# Reshaping a minibinder against 7,8-dihydroneopterin aldolase

A phenylalanine on a target strand marked this site, offering the binder both an aromatic ring and backbone for hydrogen bonding. Beside it ran a helix rich in acidic residues. The target was 7,8-dihydroneopterin aldolase from Clostridia, and the binder was a helical miniprotein of 85 residues. All structures and binding outcomes here were computed, not measured.

Target sequence: MDRIKITGLRVFAYHGVLDREQEEGQPFVLDLILGVDLEKPCRTDQVEDTINYAEVCDVVRDAMTGCKYRLIERAAQEVASKLLRKYEDLEEVTVILKKPRAPIPADFEMVAVEITRRREGIHHA

Starting binder: VEELLELIRAEKRAVLRALHKLRQAVRRYIKANKSKYMRGGSRYEAMRRYYNSPGMRLYRLINDLMWDAYEEFEDLMDEVRAAAQ

Predicted complex (target, then binder):
């Protein structure tokens, strides 16, 4: 399966379980892996035949800033869902949502969630 | 030193809150005016006009400003902590 990758997308948002997180906000970083058949744009060289990754970034920013979630798992799910609804040719999406400034008293660089959603298999268990 | 850090935190919170209010107002404006950009030309050209619109550019700028402001306030507090050691 062909893939489009967008890495290091920076968004400031207010997701979090802690009152401080929801009050102050924090930076988030997203990586996106879009599973889509690229045979046609590779052959035609037409912008209309592929996914506009600038548009993807704006959809992701809007999803991340449109509401507050307690869990980054839920925020990542919302991003994945919006992308799959927007792009009918998108067969699979992986969202890696990172908290580089997580307020956890532990010695690590960051915490992140990585989720994968498929068009045919999207449901909540 | 802690009093100075609390003054900085209060201003950090106020600045980010003001930027967030502006970001949400711009978001509402963009959504309310999307159809204005979808008239005429191909779908590709219409989407290009929309995503390069003043509103969309401002929305992206505010996001970058909030990120940068957060980091600048964190750096300022780190400088205060270092000076107090």
């Amino acid at each position: 399966m062909d893939r489009i990758k967008i890495t290091g997308l920076r968004v400031f948002a207010y997701h979090g379980v802690l009152d401080r997180e929801q009050e102050e906000g924090q930076p988030f970083v997203l990586d996106l892996i879009l599973g889509v058949d690229l045979e046609k744009p590779c052959r035609t060289d037409q912008v209309e035949d592929t996914i506009n990754y600038a548009e993807v970034c704006d959809v992701v920013r809007d999803a991340m800033t449109g509401c507050k979630y307690r869990l980054i798992e839920r925020a990542a799910q919302e991003v994945a869902s919006k992308l799959l609804r927007k792009y009918e040719d998108l067969e699979e999406v992986t969202v890696i949502l990172k908290k580089p400034r997580a307020p956890i008293p532990a010695d690590f660089e960051m915490v992140a969630v990585e989720i994968t959603r498929r068009r045919e298999g999207i449901h909540h268990a | 030193v802690e009093e100075l850090l609390e003054l900085i935190r209060a201003e950090k919170r106020a600045v980010l809150r003001a930027l967030h209010k502006l970001r949400q107002a711009v978001r509402r404006y963009i959504k309310a005016n999307k159809s204005k950009y979808m008239r005429g030309g191909s779908r590709y050209e219409a989407m290009r006009r929309y995503y390069n619109s003043p509103g969309m550019r401002l929305y992206r700028l505010i996001n970058d400003l909030m990120w940068d402001a957060y980091e600048e306030f964190e750096d300022l507090m780190d400088e205060v902590r270092a000076a107090a050691q």

Each candidate was made from the best design so far, called the template.

## 1. p.Trp67Asp/p.Glu71Ala

The p.Trp67Asp/p.Glu71Ala change seemed to hurt predicted binding. Binder Trp67, on helix 3, had lain across target Arg10, Val11, Pro27, Phe28 and Val29. Aspartate offered only a salt bridge to Arg10, while Ala71 gave up the bridge to target Arg101. Binder Asn63 also lost its hydrogen bonds to the target backbone. A charge pair was probably poor compensation for broad packing, although the replacements were not separated.

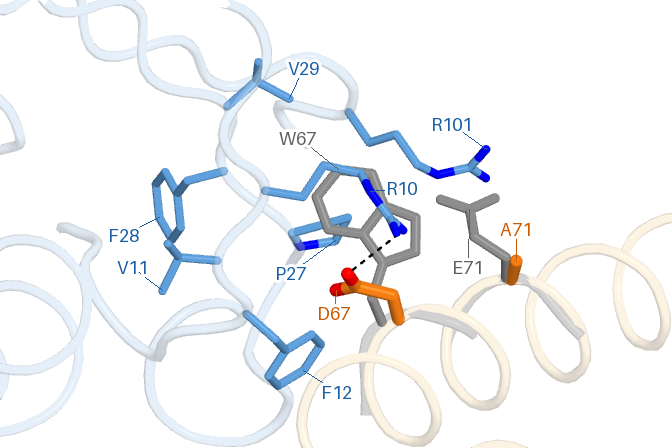
The p.Trp67Asp/p.Glu71Ala replacements, with old side chains gray, new ones orange, and target residues including Arg10, Phe28 and Arg101 blue. The close-ups each come from a single predicted structure, whose polar contacts are dashed; the discussion ignores those that don't recur across predictions.

## 2. p.Asn63Arg/p.Glu71Gly

For predicted binding, p.Asn63Arg/p.Glu71Gly was severely detrimental. Binder Asn63 had hydrogen-bonded to the backbone of target Arg10 and Phe12; arginine instead brought positive charge near target Arg61. Gly71 hardly reached target Arg101, the binder shifted, and its Met56, Tyr59 and Arg60 lost contacts. Crowding, repulsion and a helix-loosening glycine could all have contributed.

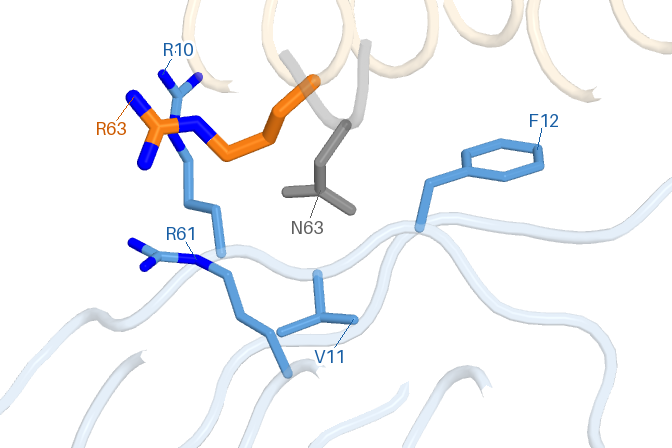
The p.Asn63Arg replacement beside target Arg10, Val11, Phe12 and Arg61.

## 3. p.Tyr51Arg

With p.Tyr51Arg, the target was expected to be held more tightly. On binder helix 2, tyrosine had rested against target Glu55 and Asp58. Arginine packed against target Ala54 and Glu55 and formed a salt bridge with Asp58. Matching this acidic patch apparently outweighed the loss of binder Asn63's hydrogen bonds to the strand. This candidate became the template.

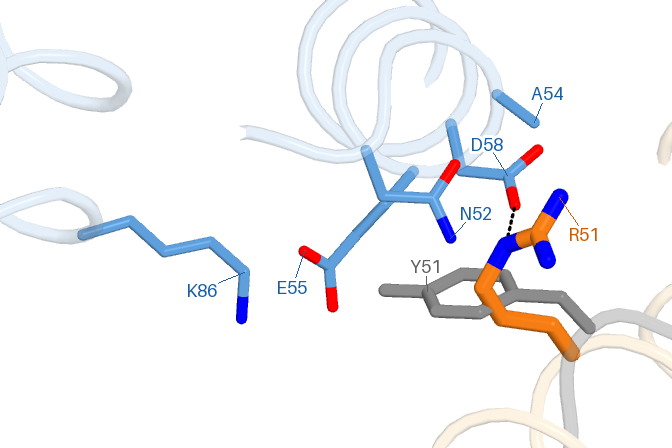
The p.Tyr51Arg replacement with target Ala54, Glu55 and Asp58.

## 4. p.Met47Tyr/p.Tyr70Trp

When p.Met47Tyr/p.Tyr70Trp was introduced, modelled binding improved. Binder Met47 had only grazed target Glu55 and Lys86, whereas tyrosine lay against Glu55 and hydrogen-bonded to Asp58. Binder Trp70 kept tyrosine's contacts with target Phe12, Pro27 and Arg101, extended over Gly25 and Gln26, and hydrogen-bonded to the Gly25 backbone. Binder Lys12 also gained a salt bridge to target Glu24. Either ring could have helped by combining packing with a polar contact, and both were carried forward alongside Arg51.

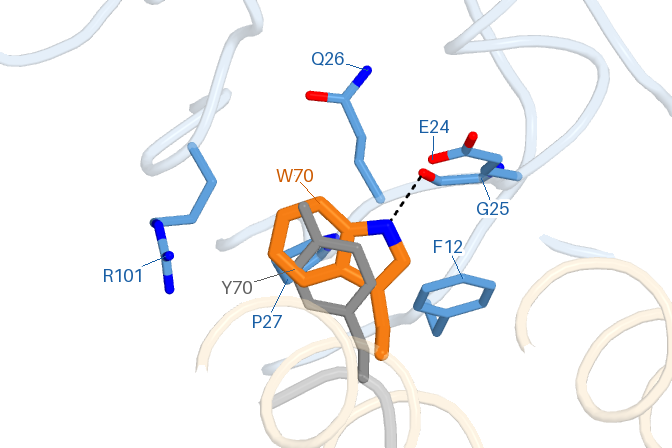
The p.Tyr70Trp replacement among target Phe12, Gly25, Gln26, Pro27 and Arg101.

## 5. p.His20Lys

The p.His20Lys change seemed to do little to predicted binding. On binder helix 1, lysine leaned on target Tyr14 as histidine had, its methylenes plausibly standing in for the ring. Binder Leu16 lost its backbone hydrogen bond to Tyr14 without evident net cost. The template stayed as it was.

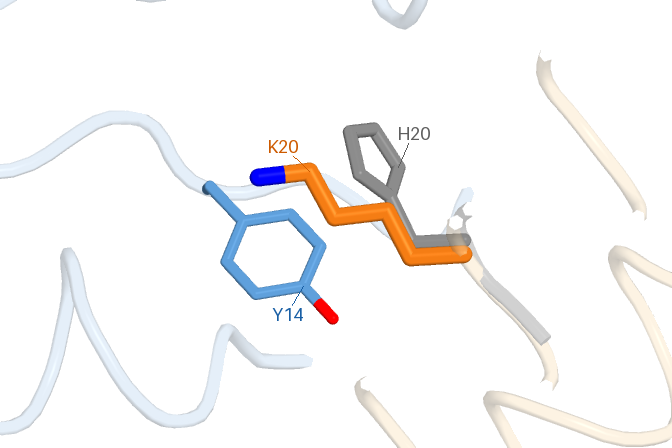
The p.His20Lys replacement next to target Tyr14.

## 6. p.Arg48Gln

For computed binding, p.Arg48Gln was roughly neutral. Binder Arg48 had no lasting partner on the target, while glutamine hydrogen-bonded to target Asn52. Such a bond may gain little over bonding to water, and the replacement was not kept.

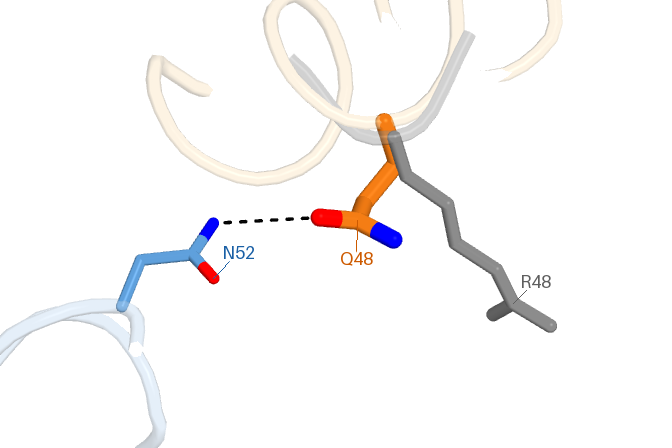
The p.Arg48Gln replacement near target Asn52.

## 7. p.Glu71Leu

With p.Glu71Leu, the target was expected to be held about as tightly, so the template stood. The binder's salt bridge to target Arg101 gave way to a glancing contact. That bridge therefore looked dispensable, which pointed indirectly to binder positions 67 and 63 as the trouble in candidates 1 and 2, though alanine and glycine need not behave like leucine.

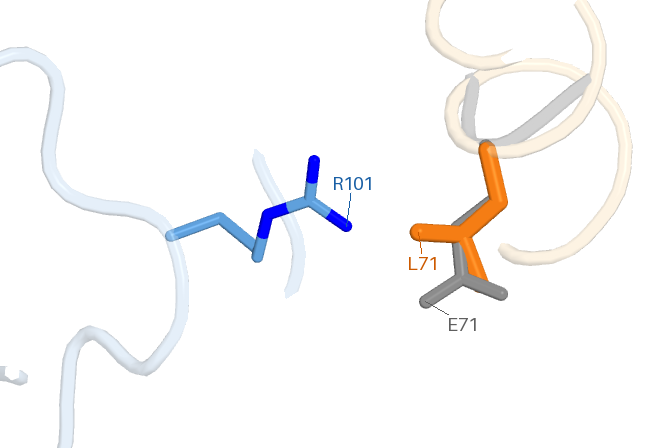
The p.Glu71Leu replacement opposite target Arg101.

## 8. p.Leu16Asn/p.Tyr47Lys

When p.Leu16Asn/p.Tyr47Lys was introduced, predicted binding weakened. Binder Leu16 had covered target Phe12, but asparagine turned to target Glu24 and hydrogen-bonded to its backbone. Binder Lys47 paired with target Glu55, yet gave up the bond to Asp58 and sat near the like-charged Lys86. Binder Arg51 lost its bridge to Asp58, while binder Arg60 gained one. Lost hydrophobic cover, a rearranged charge network, or both may have been responsible.

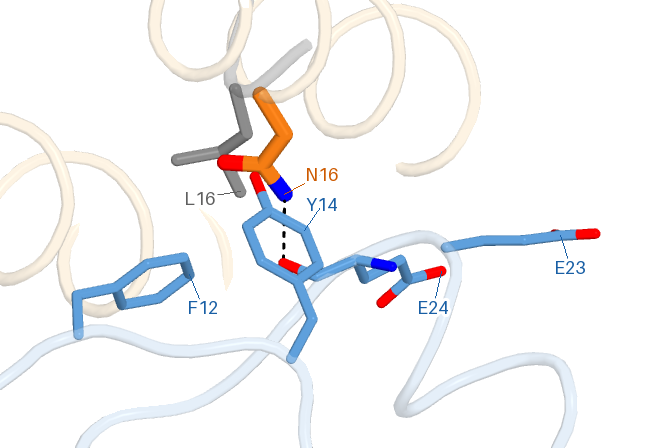
The p.Leu16Asn replacement with target Phe12, Tyr14, Glu23 and Glu24.

## 9. p.Trp70Gln

The p.Trp70Gln change seemed to make little difference to modelled binding and was not adopted. Glutamine still touched target Phe12 and Pro27 but let go of Gly25, Gln26 and Arg101. Binder Glu74 picked up a salt bridge to Arg101, perhaps compensating. A large ring thus appeared optional here, hinting that Tyr47 mattered in candidate 4 without establishing it.

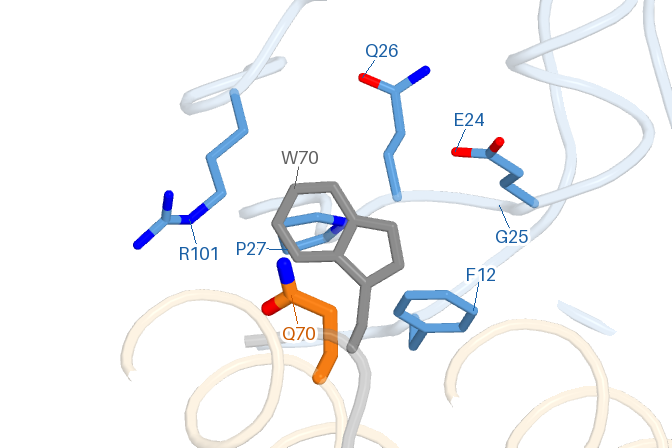
The p.Trp70Gln replacement among target Phe12, Gly25, Pro27 and Arg101.

## 10. p.His20Lys/p.Glu71Leu

For predicted binding, p.His20Lys/p.Glu71Leu was essentially neutral, as each replacement had been alone. Binder Lys20 stayed against target Tyr14, and Leu71 exchanged the salt bridge with target Arg101 for packing against it. Neither entered the template.

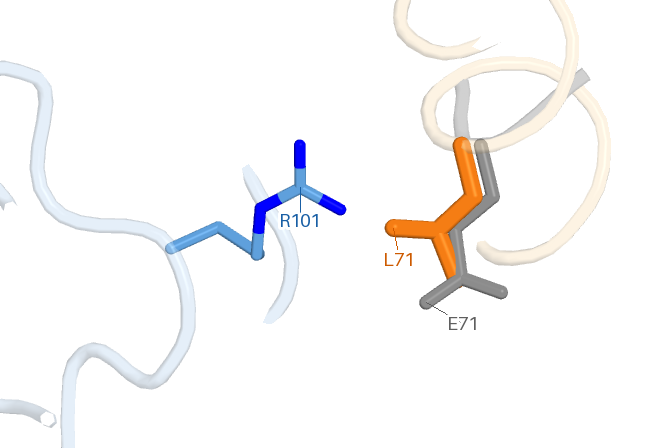
The p.Glu71Leu replacement beside target Arg101.

## 11. p.His20Lys/p.Arg48Gln

With p.His20Lys/p.Arg48Gln, the computed hold on the target was much the same, and the template was retained. Binder Gln48 again bonded to target Asn52, while Lys20 kept its contact with target Tyr14 but approached target Lys68. Combining these tolerated replacements revealed no hidden benefit.

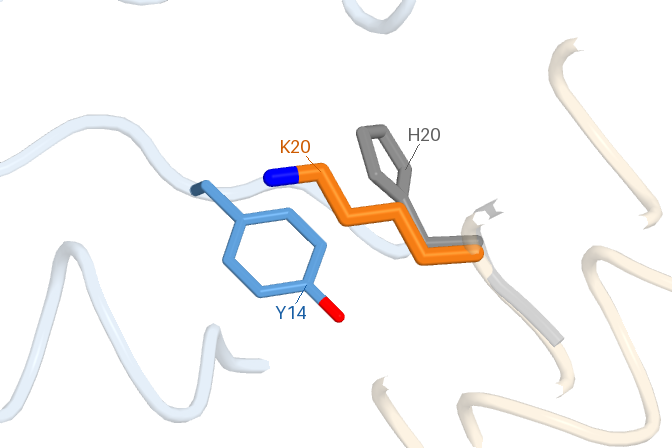
The p.His20Lys replacement alongside target Tyr14.

## 12. p.Ala25Arg

When p.Ala25Arg was introduced, predicted binding was left essentially unchanged. Neither side chain engaged the target steadily from this spot on binder helix 1, so the added charge presumably had no partner. Alanine remained.

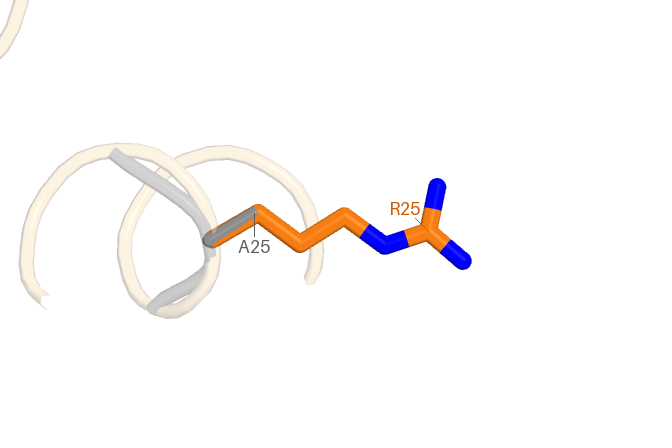
The p.Ala25Arg replacement, with no target residue near enough to draw.

## 13. p.Arg43Lys

The p.Arg43Lys change seemed to do almost nothing to computed binding and was set aside. It preserved the charge at a position on binder helix 2 where neither residue made a persistent target contact.

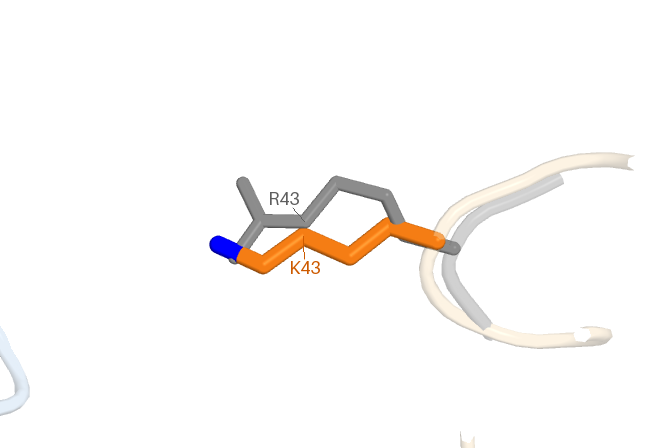
The p.Arg43Lys replacement, with no target residue within drawing range.

## 14. p.Ser42Thr

For modelled binding, p.Ser42Thr was about neutral. In this binder loop, both residues touched and hydrogen-bonded to target Glu48. The shared hydroxyl probably did the work, with the extra methyl adding little, and serine stayed.

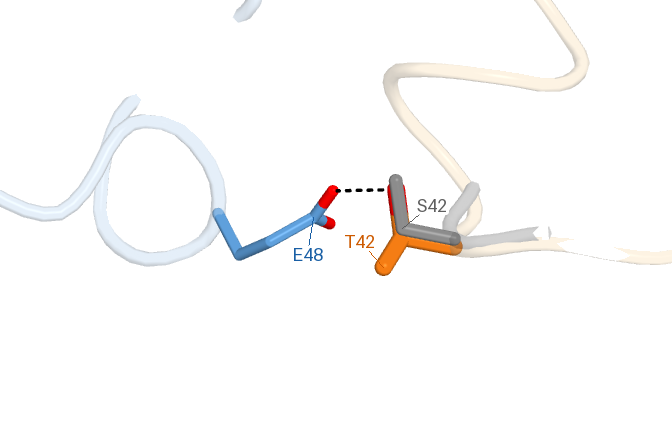
The p.Ser42Thr replacement beside target Glu48.

## 15. p.Arg13Lys

With p.Arg13Lys, the target was predicted to be held about equally tightly. Binder Arg13 had lain against target Glu24 in a salt bridge, and lysine paired with the neighbouring Glu23 instead. The adjacent acids apparently offered comparable partners. The template kept arginine.

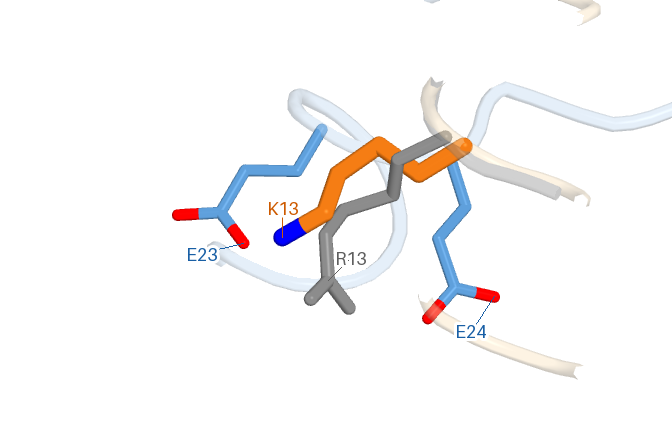
The p.Arg13Lys replacement near target Glu23 and Glu24.

## 16. p.Arg51Gln/p.Arg60Asn

When p.Arg51Gln/p.Arg60Asn was introduced, computed binding weakened. Binder Arg51 had packed against target Ala54 and Asp58 and formed a salt bridge with the latter; glutamine managed only a hydrogen bond to Asp58. Binder residue 60 merely skirted target Asp58 and Arg61 before and after. Position 51 was thus the likelier cause, consistent with candidate 3, although both replacements removed positive charge near the acidic helix.

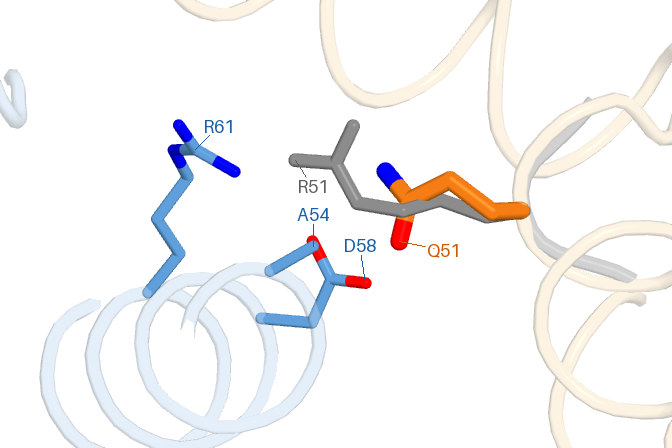
The p.Arg51Gln replacement with target Ala54, Asp58 and Arg61.

## The resulting design

The best design was candidate 4, carrying p.Met47Tyr/p.Tyr51Arg/p.Tyr70Trp. It was predicted to bind far better than the starting binder, with a confidently modelled interface.

Final sequence: VEELLELIRAEKRAVLRALHKLRQAVRRYIKANKSKYMRGGSRYEAYRRYRNSPGMRLYRLINDLMWDAWEEFEDLMDEVRAAAQ

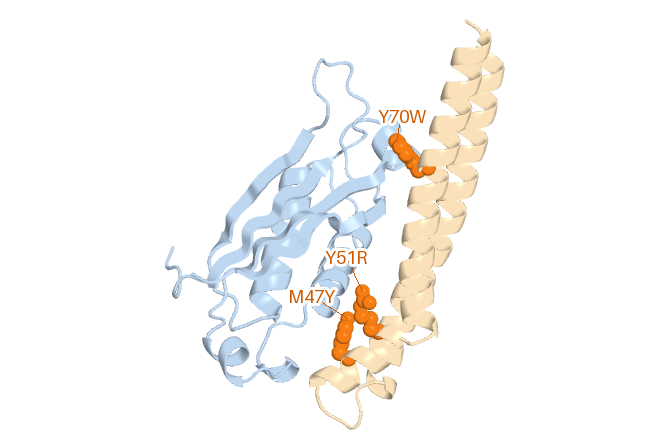
The whole final complex, with the target pale blue, the binder pale orange, and side chains that differ from the start as orange spheres.

## What this target wants from a binder

At the target's acidic helix, the predictions favored arginine at binder position 51, paired with target Asp58. This was the only gain traced to a single replacement. Binder Tyr47 bonded to the same aspartate, though its support came only from paired replacements.

Along the target strands, the predictions favored a broad aromatic at binder position 67, a small amide at 63 to meet the backbone, and a hydrophobic residue at 16 over target Phe12. These preferences were likewise inferred from pairs. Binder position 70 accepted tryptophan or glutamine, and positions 13, 20, 25, 42, 43 and 48 tolerated the alternatives tried, as 71 did leucine.

The predictions argued against trading hydrophobic packing for polar contacts, putting arginine at binder position 63 beside target Arg61, or stripping positive charge from around target Asp58. A new hydrogen bond or salt bridge did not by itself ensure better predicted binding.